User: The target is L-threonylcarbamoyladenylate synthase from Spiroplasma, possibly one domain of it: MTVVEPTEFSQIVDIIDAGSVVALPTDTIYGLVCKYDYESAIVQIYEMKKRPITKALQILVANWEQAKEIGIFDDHLVRYLEDQYATGHVTVIVKKQELLDKIKYWQQWDSVAIRVTKYPLVQKIIAAVGPLAATSCNISGQKPINDSSKINLPFLEYVVSGKISKPEESTIYDSVTKKIIRS

The starting design is a 64-residue minibinder: DDEEELEKAFEKVIEKSREFREEIKKNGKYSEEYNEELSKLLDEVIEAFKEYKKKKGVKFDYDD

The two are predicted to dock like this:
């Protein structure tokens, strides 16, 4: 397992851009991420976590403009989310845009879970490689790991060093049903 | 049953993806043939998942 410092931005970009899965810190919890359109890496995330295929991943984007390219938002929804939640701490479920149907993994659902990150490192990564498929850094059903020195997932080759001092999972808001799924 | 069929379809995807990663490690790249095979196996997952969702009424399931 290779540990990469968060200051090694170009190395992190090269690793992700080559189609690798990386564990890295985010606004909320440590994320297990890859390019959102690299299906082999997405499948590897499921293998690492023993995640059931029935549970979708989320997509991390850098801003609402990117969010609107992959999910259906109107201006009312964006304003509502910004009024109710700190950006970067809400995951919104929306109907997907047709763009996602170009990637077979995302065809499985009519909806998509999107989080606009405000974490500077992740924003810069997304600006370089595009949106990221993401989930928590843990075996499915276990507690998330938020200290890079404790991460030990099978087949995980790359970890950005760090520790989230006050990890807190995002709120999950379902815009289709208008219900809070997790707070 | 439909859940068993979904699980079987996804296991084929995992196995092919593992072969794909091993090929990249040996040769430094992957062939379009491997990518096309993975895509076809994902089609089987998509079809099996449609039947699963019809029977279970599941629409979208996400948690971290």

Where does it sit?

Expert: Its first helix lies along target V43, E47 and I53, and its second crosses E39, K104 and W109. Its tail places F60 and Y62 on a largely hydrophobic patch around target A113. All structures and binding outcomes here are model predictions, not assay measurements.

User: What happens with the binder mutations F10→Q and I46→V?

Expert: The pair is predicted to bind worse. In helix 1, Q10 gives up phenylalanine's contact with target Y46, but reaches P52 and hydrogen-bonds to the backbone of R51 and I53. In helix 2, the shorter V46 only grazes target K104, where isoleucine rests against it. The starting design remains the template for the next step.

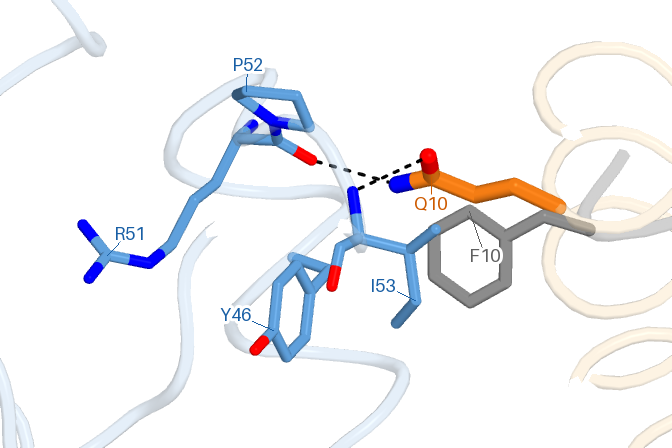
F10→Q near target Y46, R51, P52 and I53, with the old side chain gray, the new one orange and target residues blue. The close-ups each come from a single predicted structure, whose polar contacts are dashed; the description keeps to bonds found in a majority of the models.

User: What about S17→A with Y62→V?

Expert: Predicted binding is about unchanged, so neither is kept. In helix 1, A17 still touches target V43 but loses serine's hydrogen bond to the S40 backbone. V62 covers less of the target patch than tyrosine, while its backbone bonds to R51.

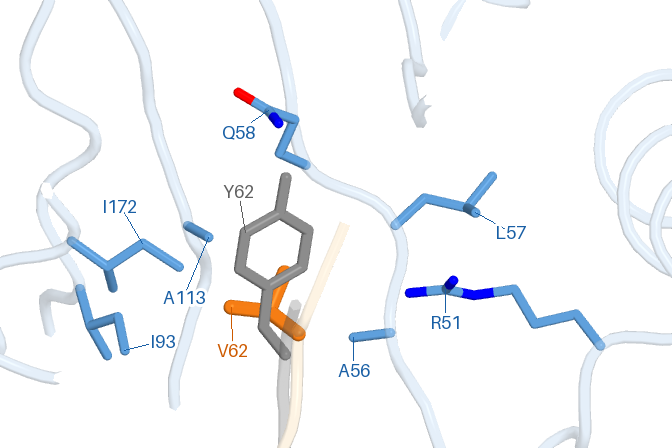
Y62→V near target R51, Q58 and A113.

User: And F10→Q with F20→A?

Expert: This is a better predicted binder, and it becomes the template. Q10 again bonds to the target backbone. A20 largely withdraws from target S40, while neighboring helix 1 residues gain contacts with V43, Q44 and F155. Removing the ring may let the helix settle closer. I46→V now looks the likelier cost in the first step, though no mutation is isolated.

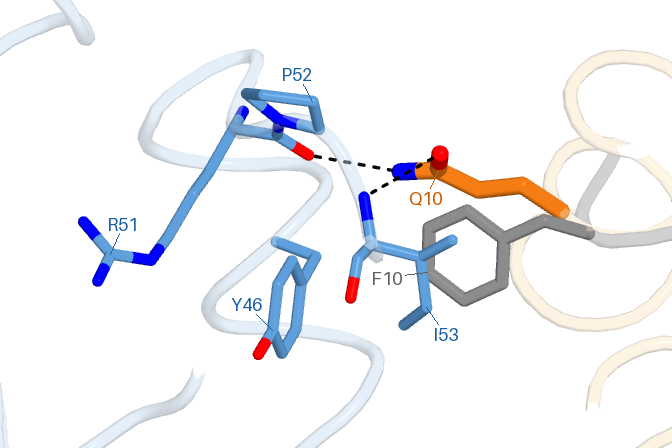
F10→Q beside target R51, P52 and I53.

User: How do L6→Y and Y30→H fare?

Expert: They are expected to make a much weaker binder. Y6, early in helix 1, adds contact with target T54, but Q10 loses its bond to target I53. In the loop between the helices, H30 bonds to target S40 yet loses tyrosine's backbone bond with A18 and its packing against Y38. The template stands.

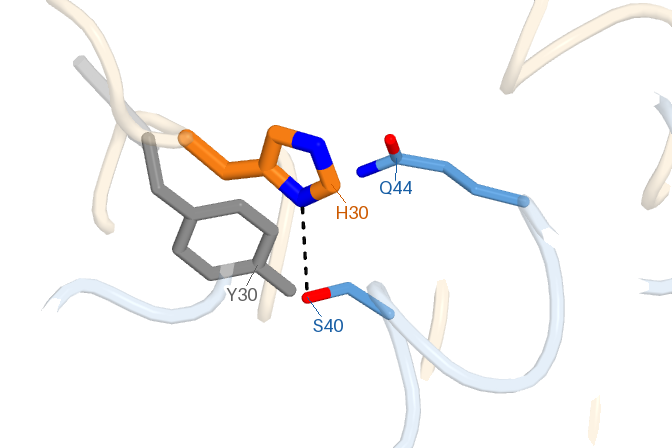
Y30→H near target S40 and Q44, with the old binder laid onto the new pose.

User: What do K29→T and F60→E do?

Expert: They are predicted to diminish binding and are dropped. Loop position 29 has little target contact either way. F60 nestles among target A56, I93, W109, V112 and A113, whereas E60 leaves most of them and sits near the like-charged D110. Losing that hydrophobic fit is the probable cost.

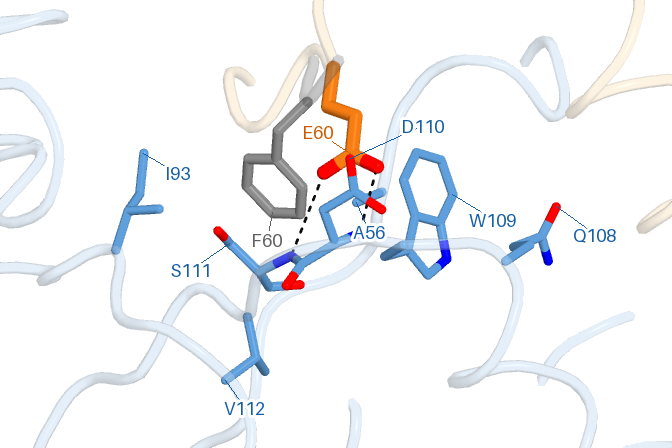
F60→E among target I93, W109, D110 and V112.

User: And Y34→H with D61→R?

Expert: This is a poorer predicted binder, so the template stays. Position 34 in helix 2 has no lasting target contact with either residue. R61 keeps the tail's backbone bond with target A56 but brings a positive charge beside K55, suggesting repulsion.

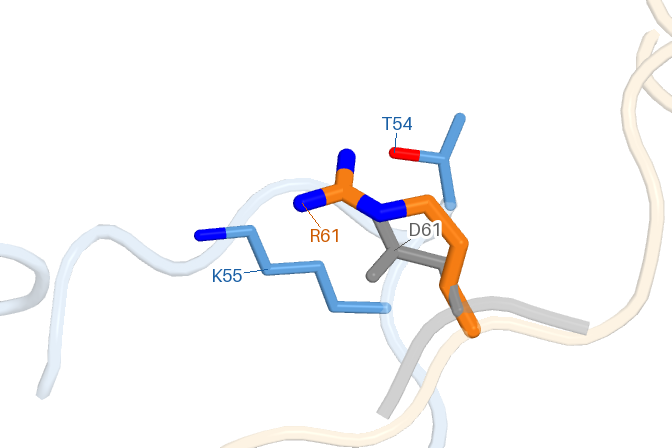
D61→R beside target T54 and K55.

User: What comes of L38→V and Y62→I?

Expert: The pair is predicted to boost binding and is carried forward. V38 in helix 2 touches target E39 and S40, as leucine does, while nearby L42 shifts from target K104 to Y105. I62 gives up target L57 and Q58, keeps A113 and I172, and adds A56 and a backbone bond to R51. Either mutation could supply the gain.

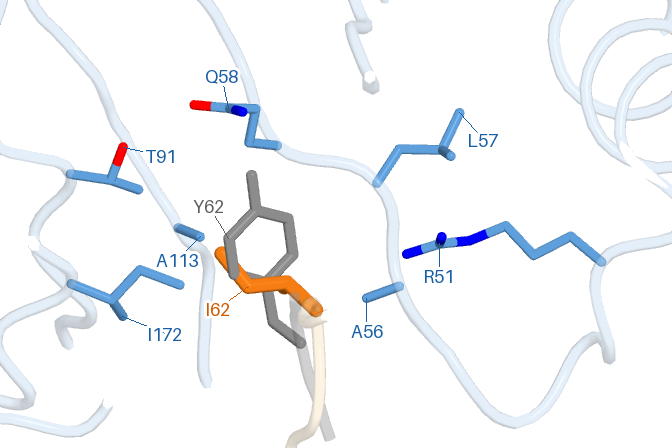
Y62→I among target R51, A56, A113 and I172.

User: Now S17→A with I62→V?

Expert: Predicted binding holds about level, and the template is retained. Serine and alanine both touch target V43. V62 loses the backbone bond to target R51 but adds L57 and Q58, so this patch seems to accept different hydrophobic shapes.

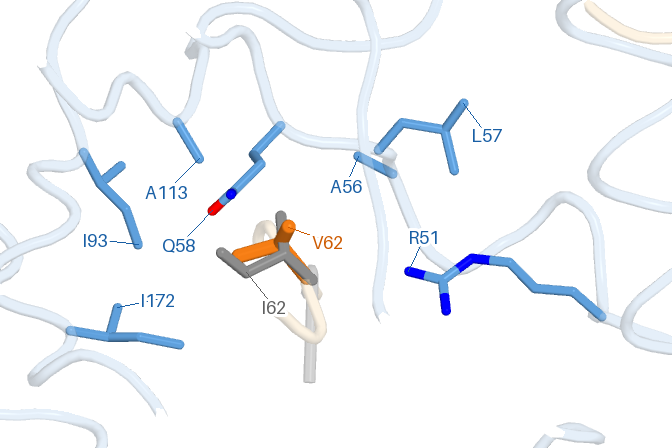
I62→V near target A56, L57, Q58 and I172.

User: How about R21→L and Y30→K?

Expert: That design is predicted to bind far worse and is discarded. L21 cannot form arginine's salt bridge from helix 1 to target E47, and it also leaves F155. K30 lets go of target A18 and Y38. Both losses plausibly matter.

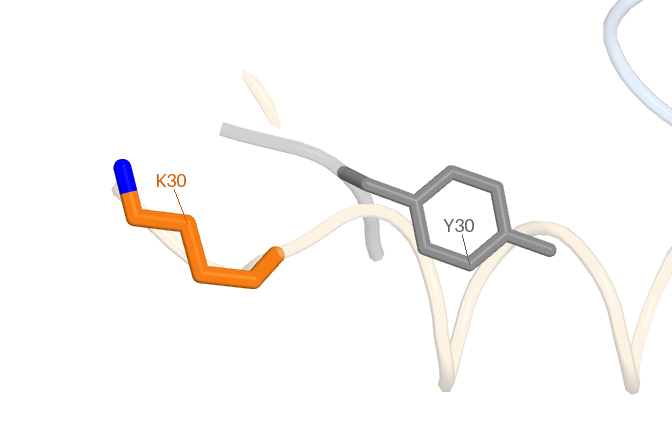
Y30→K, with the old binder laid onto the new pose.

User: What of L6→A with V13→R?

Expert: It is a much poorer predicted binder, so neither stays. A6 no longer reaches target I53, and Q10 loses that residue too. R13 touches target V43 and E47 without forming a salt bridge. Helix 1 may need its compact hydrophobic side chains to seat properly.

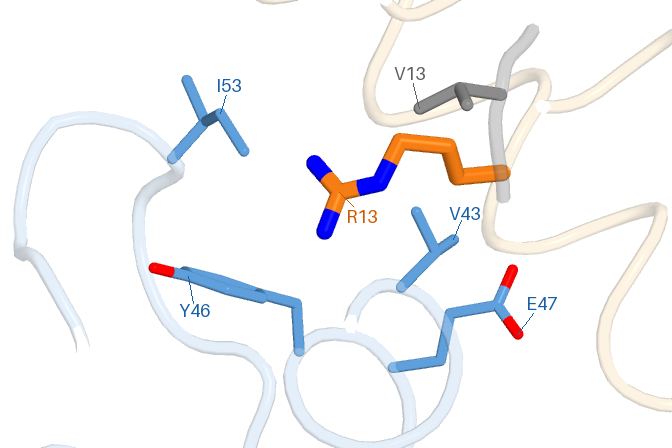
V13→R near target V43 and E47.

User: And Y30→S with V38→G?

Expert: These are predicted to diminish binding sharply and are set aside. S30 loses target A18 and Y38. G38 trades packing against target E39 and S40 for a backbone bond, and glycine tends to destabilize helices. Neighboring S31 gains hydrogen bonds, apparently too little to compensate.

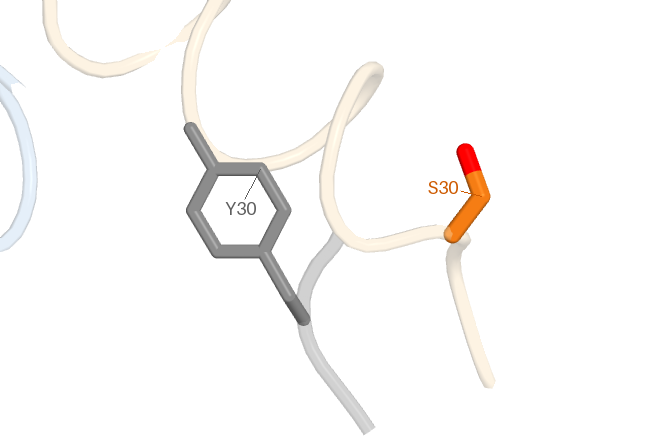
Y30→S, with the old binder laid onto the new pose.

User: What follows from K53→E and D64→E?

Expert: The result is expected to be a weaker binder, leaving the template in place. E53 loses lysine's bond from helix 2 to the backbone of target Q108. Terminal E64 keeps the salt bridges with target K49 and R51 but loses hydrogen bonds to S136, N138, S140 and G141. Aspartate's shorter reach may suit that polar cluster.

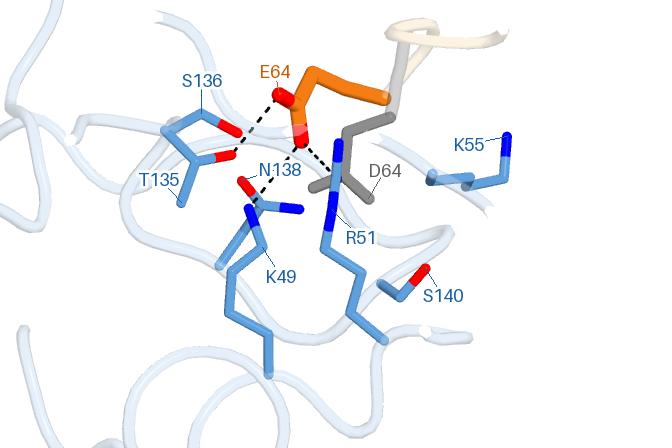
D64→E near target K49, R51, S136, N138 and S140.

User: How about F49→Y and I62→F?

Expert: Predicted binding barely moves, and neither is adopted. Y49 in helix 2 keeps the ring against target T54, Q108 and W109. F62 spreads onto target L57, Q58 and T91 but loses the backbone bond to R51, so broader contact brings no evident benefit.

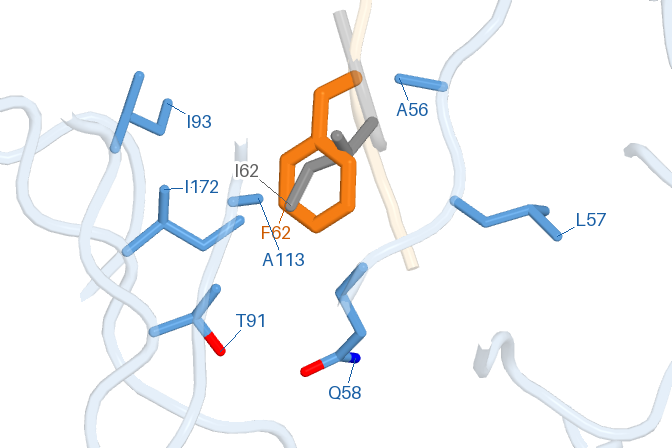
I62→F among target L57, Q58, T91 and I172.

User: What about Y30→F with D63→S?

Expert: This design is predicted to bind better and becomes the template. F30 keeps the backbone bond with target A18 and the contact with Y38, and now also packs against A18. In the tail, S63 gives up a salt bridge with target R182 but escapes the like charge of E169, and its backbone bond moves from K55 to R51.

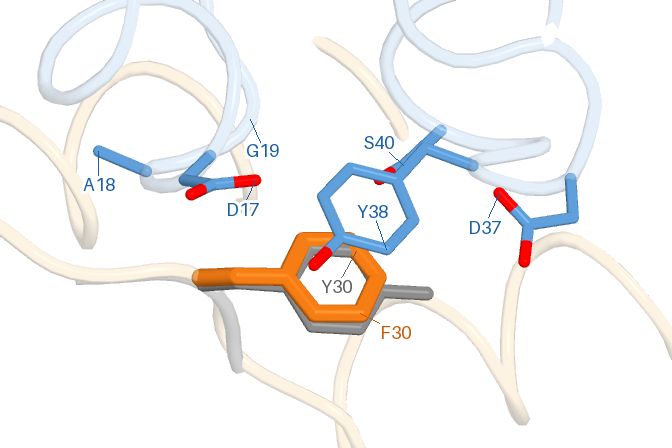
Y30→F beside target A18 and Y38.

User: And R18→Y with G28→V?

Expert: They give a far poorer predicted binder and are not kept. Y18 in helix 1 swaps a salt bridge with target E47 for contact with F155. V28 makes no lasting contact, and binder I24 and F30 both lose target A18. The loop may need glycine's flexibility.

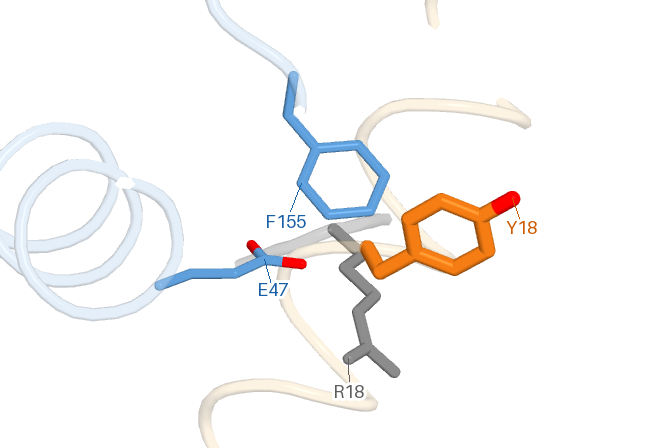
R18→Y near target E47 and F155.

User: What do I24→Y and F49→Q do?

Expert: The design is predicted to bind much worse, so the template holds. Late in helix 1, Y24 exchanges packing against target A18 and G19 for hydrogen bonds to S20 and Y158. Q49 bonds to target Q108 but leaves T54 and W109. The new polar bonds seem a poor substitute for nonpolar contact.

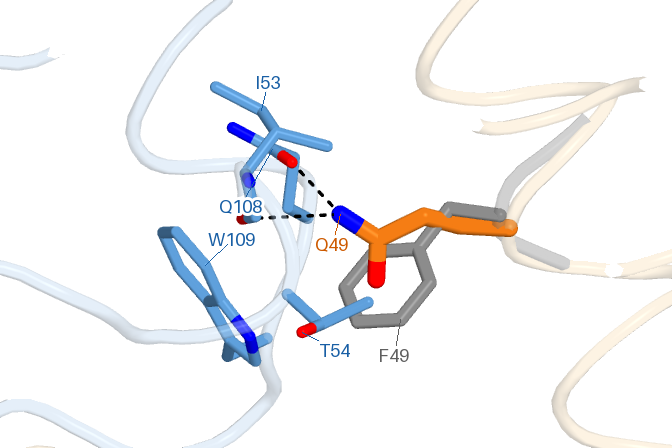
F49→Q near target T54, Q108 and W109.

User: And L6→E with F49→M?

Expert: This is expected to be a far weaker binder and is dropped. E6 leaves target I53 and only brushes T54. M49 moves onto target I53, abandoning T54, Q108 and W109. Since tyrosine is tolerated at 49, the ring probably matters, though E6 may share the blame.

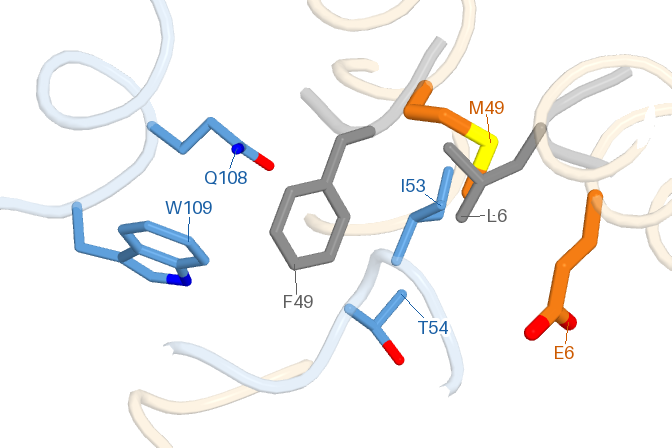
F49→M and L6→E near target I53, T54 and W109.

User: What about S17→A with S63→D?

Expert: Predicted binding is much the same, and the template stays. A17 keeps target V43. D63 restores both the salt bridge with target R182 and the proximity to E169, which may cancel. This hints that Y30→F accounts for the earlier gain.

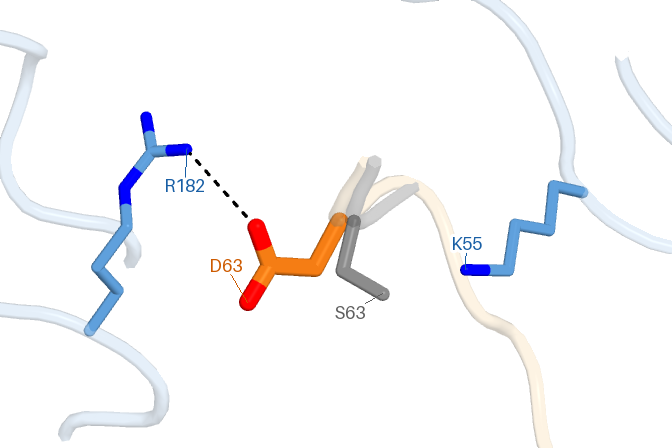
S63→D near target K55 and R182.

User: Which design is best overall?

Expert: The template with F10→Q, F20→A, Y30→F, L38→V, Y62→I and D63→S is predicted to bind far better than the start, with a confidently modelled interface: DDEEELEKAQEKVIEKSREAREEIKKNGKFSEEYNEEVSKLLDEVIEAFKEYKKKKGVKFDISD

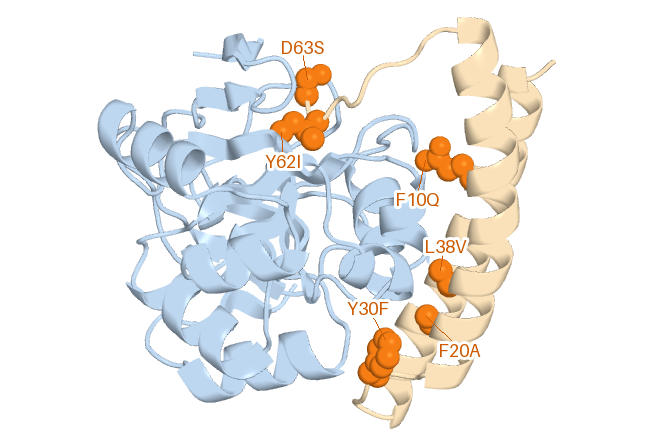
The final complex, with the target pale blue, the binder pale orange and the changed side chains as orange spheres.

User: So what does this target want from a binder?

Expert: Because mutations come in pairs, individual preferences are inferences. The predictions favor binder rings at 30 against target A18 and Y38, at 49 against W109, and at 60 near I93 and V112. They favor aliphatic side chains at binder 6, 13, 24, 38 and 46, with a small residue at 20 alongside glutamine at 10. Binder R18 and R21 complement target E47, K53 reaches the Q108 backbone, and D64 suits the polar cluster by target K49 and R51. Binder positions 17, 62 and 63 look more forgiving.

The predictions argue against trading hydrophobic anchors for polar or tiny side chains, removing the arginines facing target E47, placing positive charge beside target K55, or crowding the binder's loop at G28.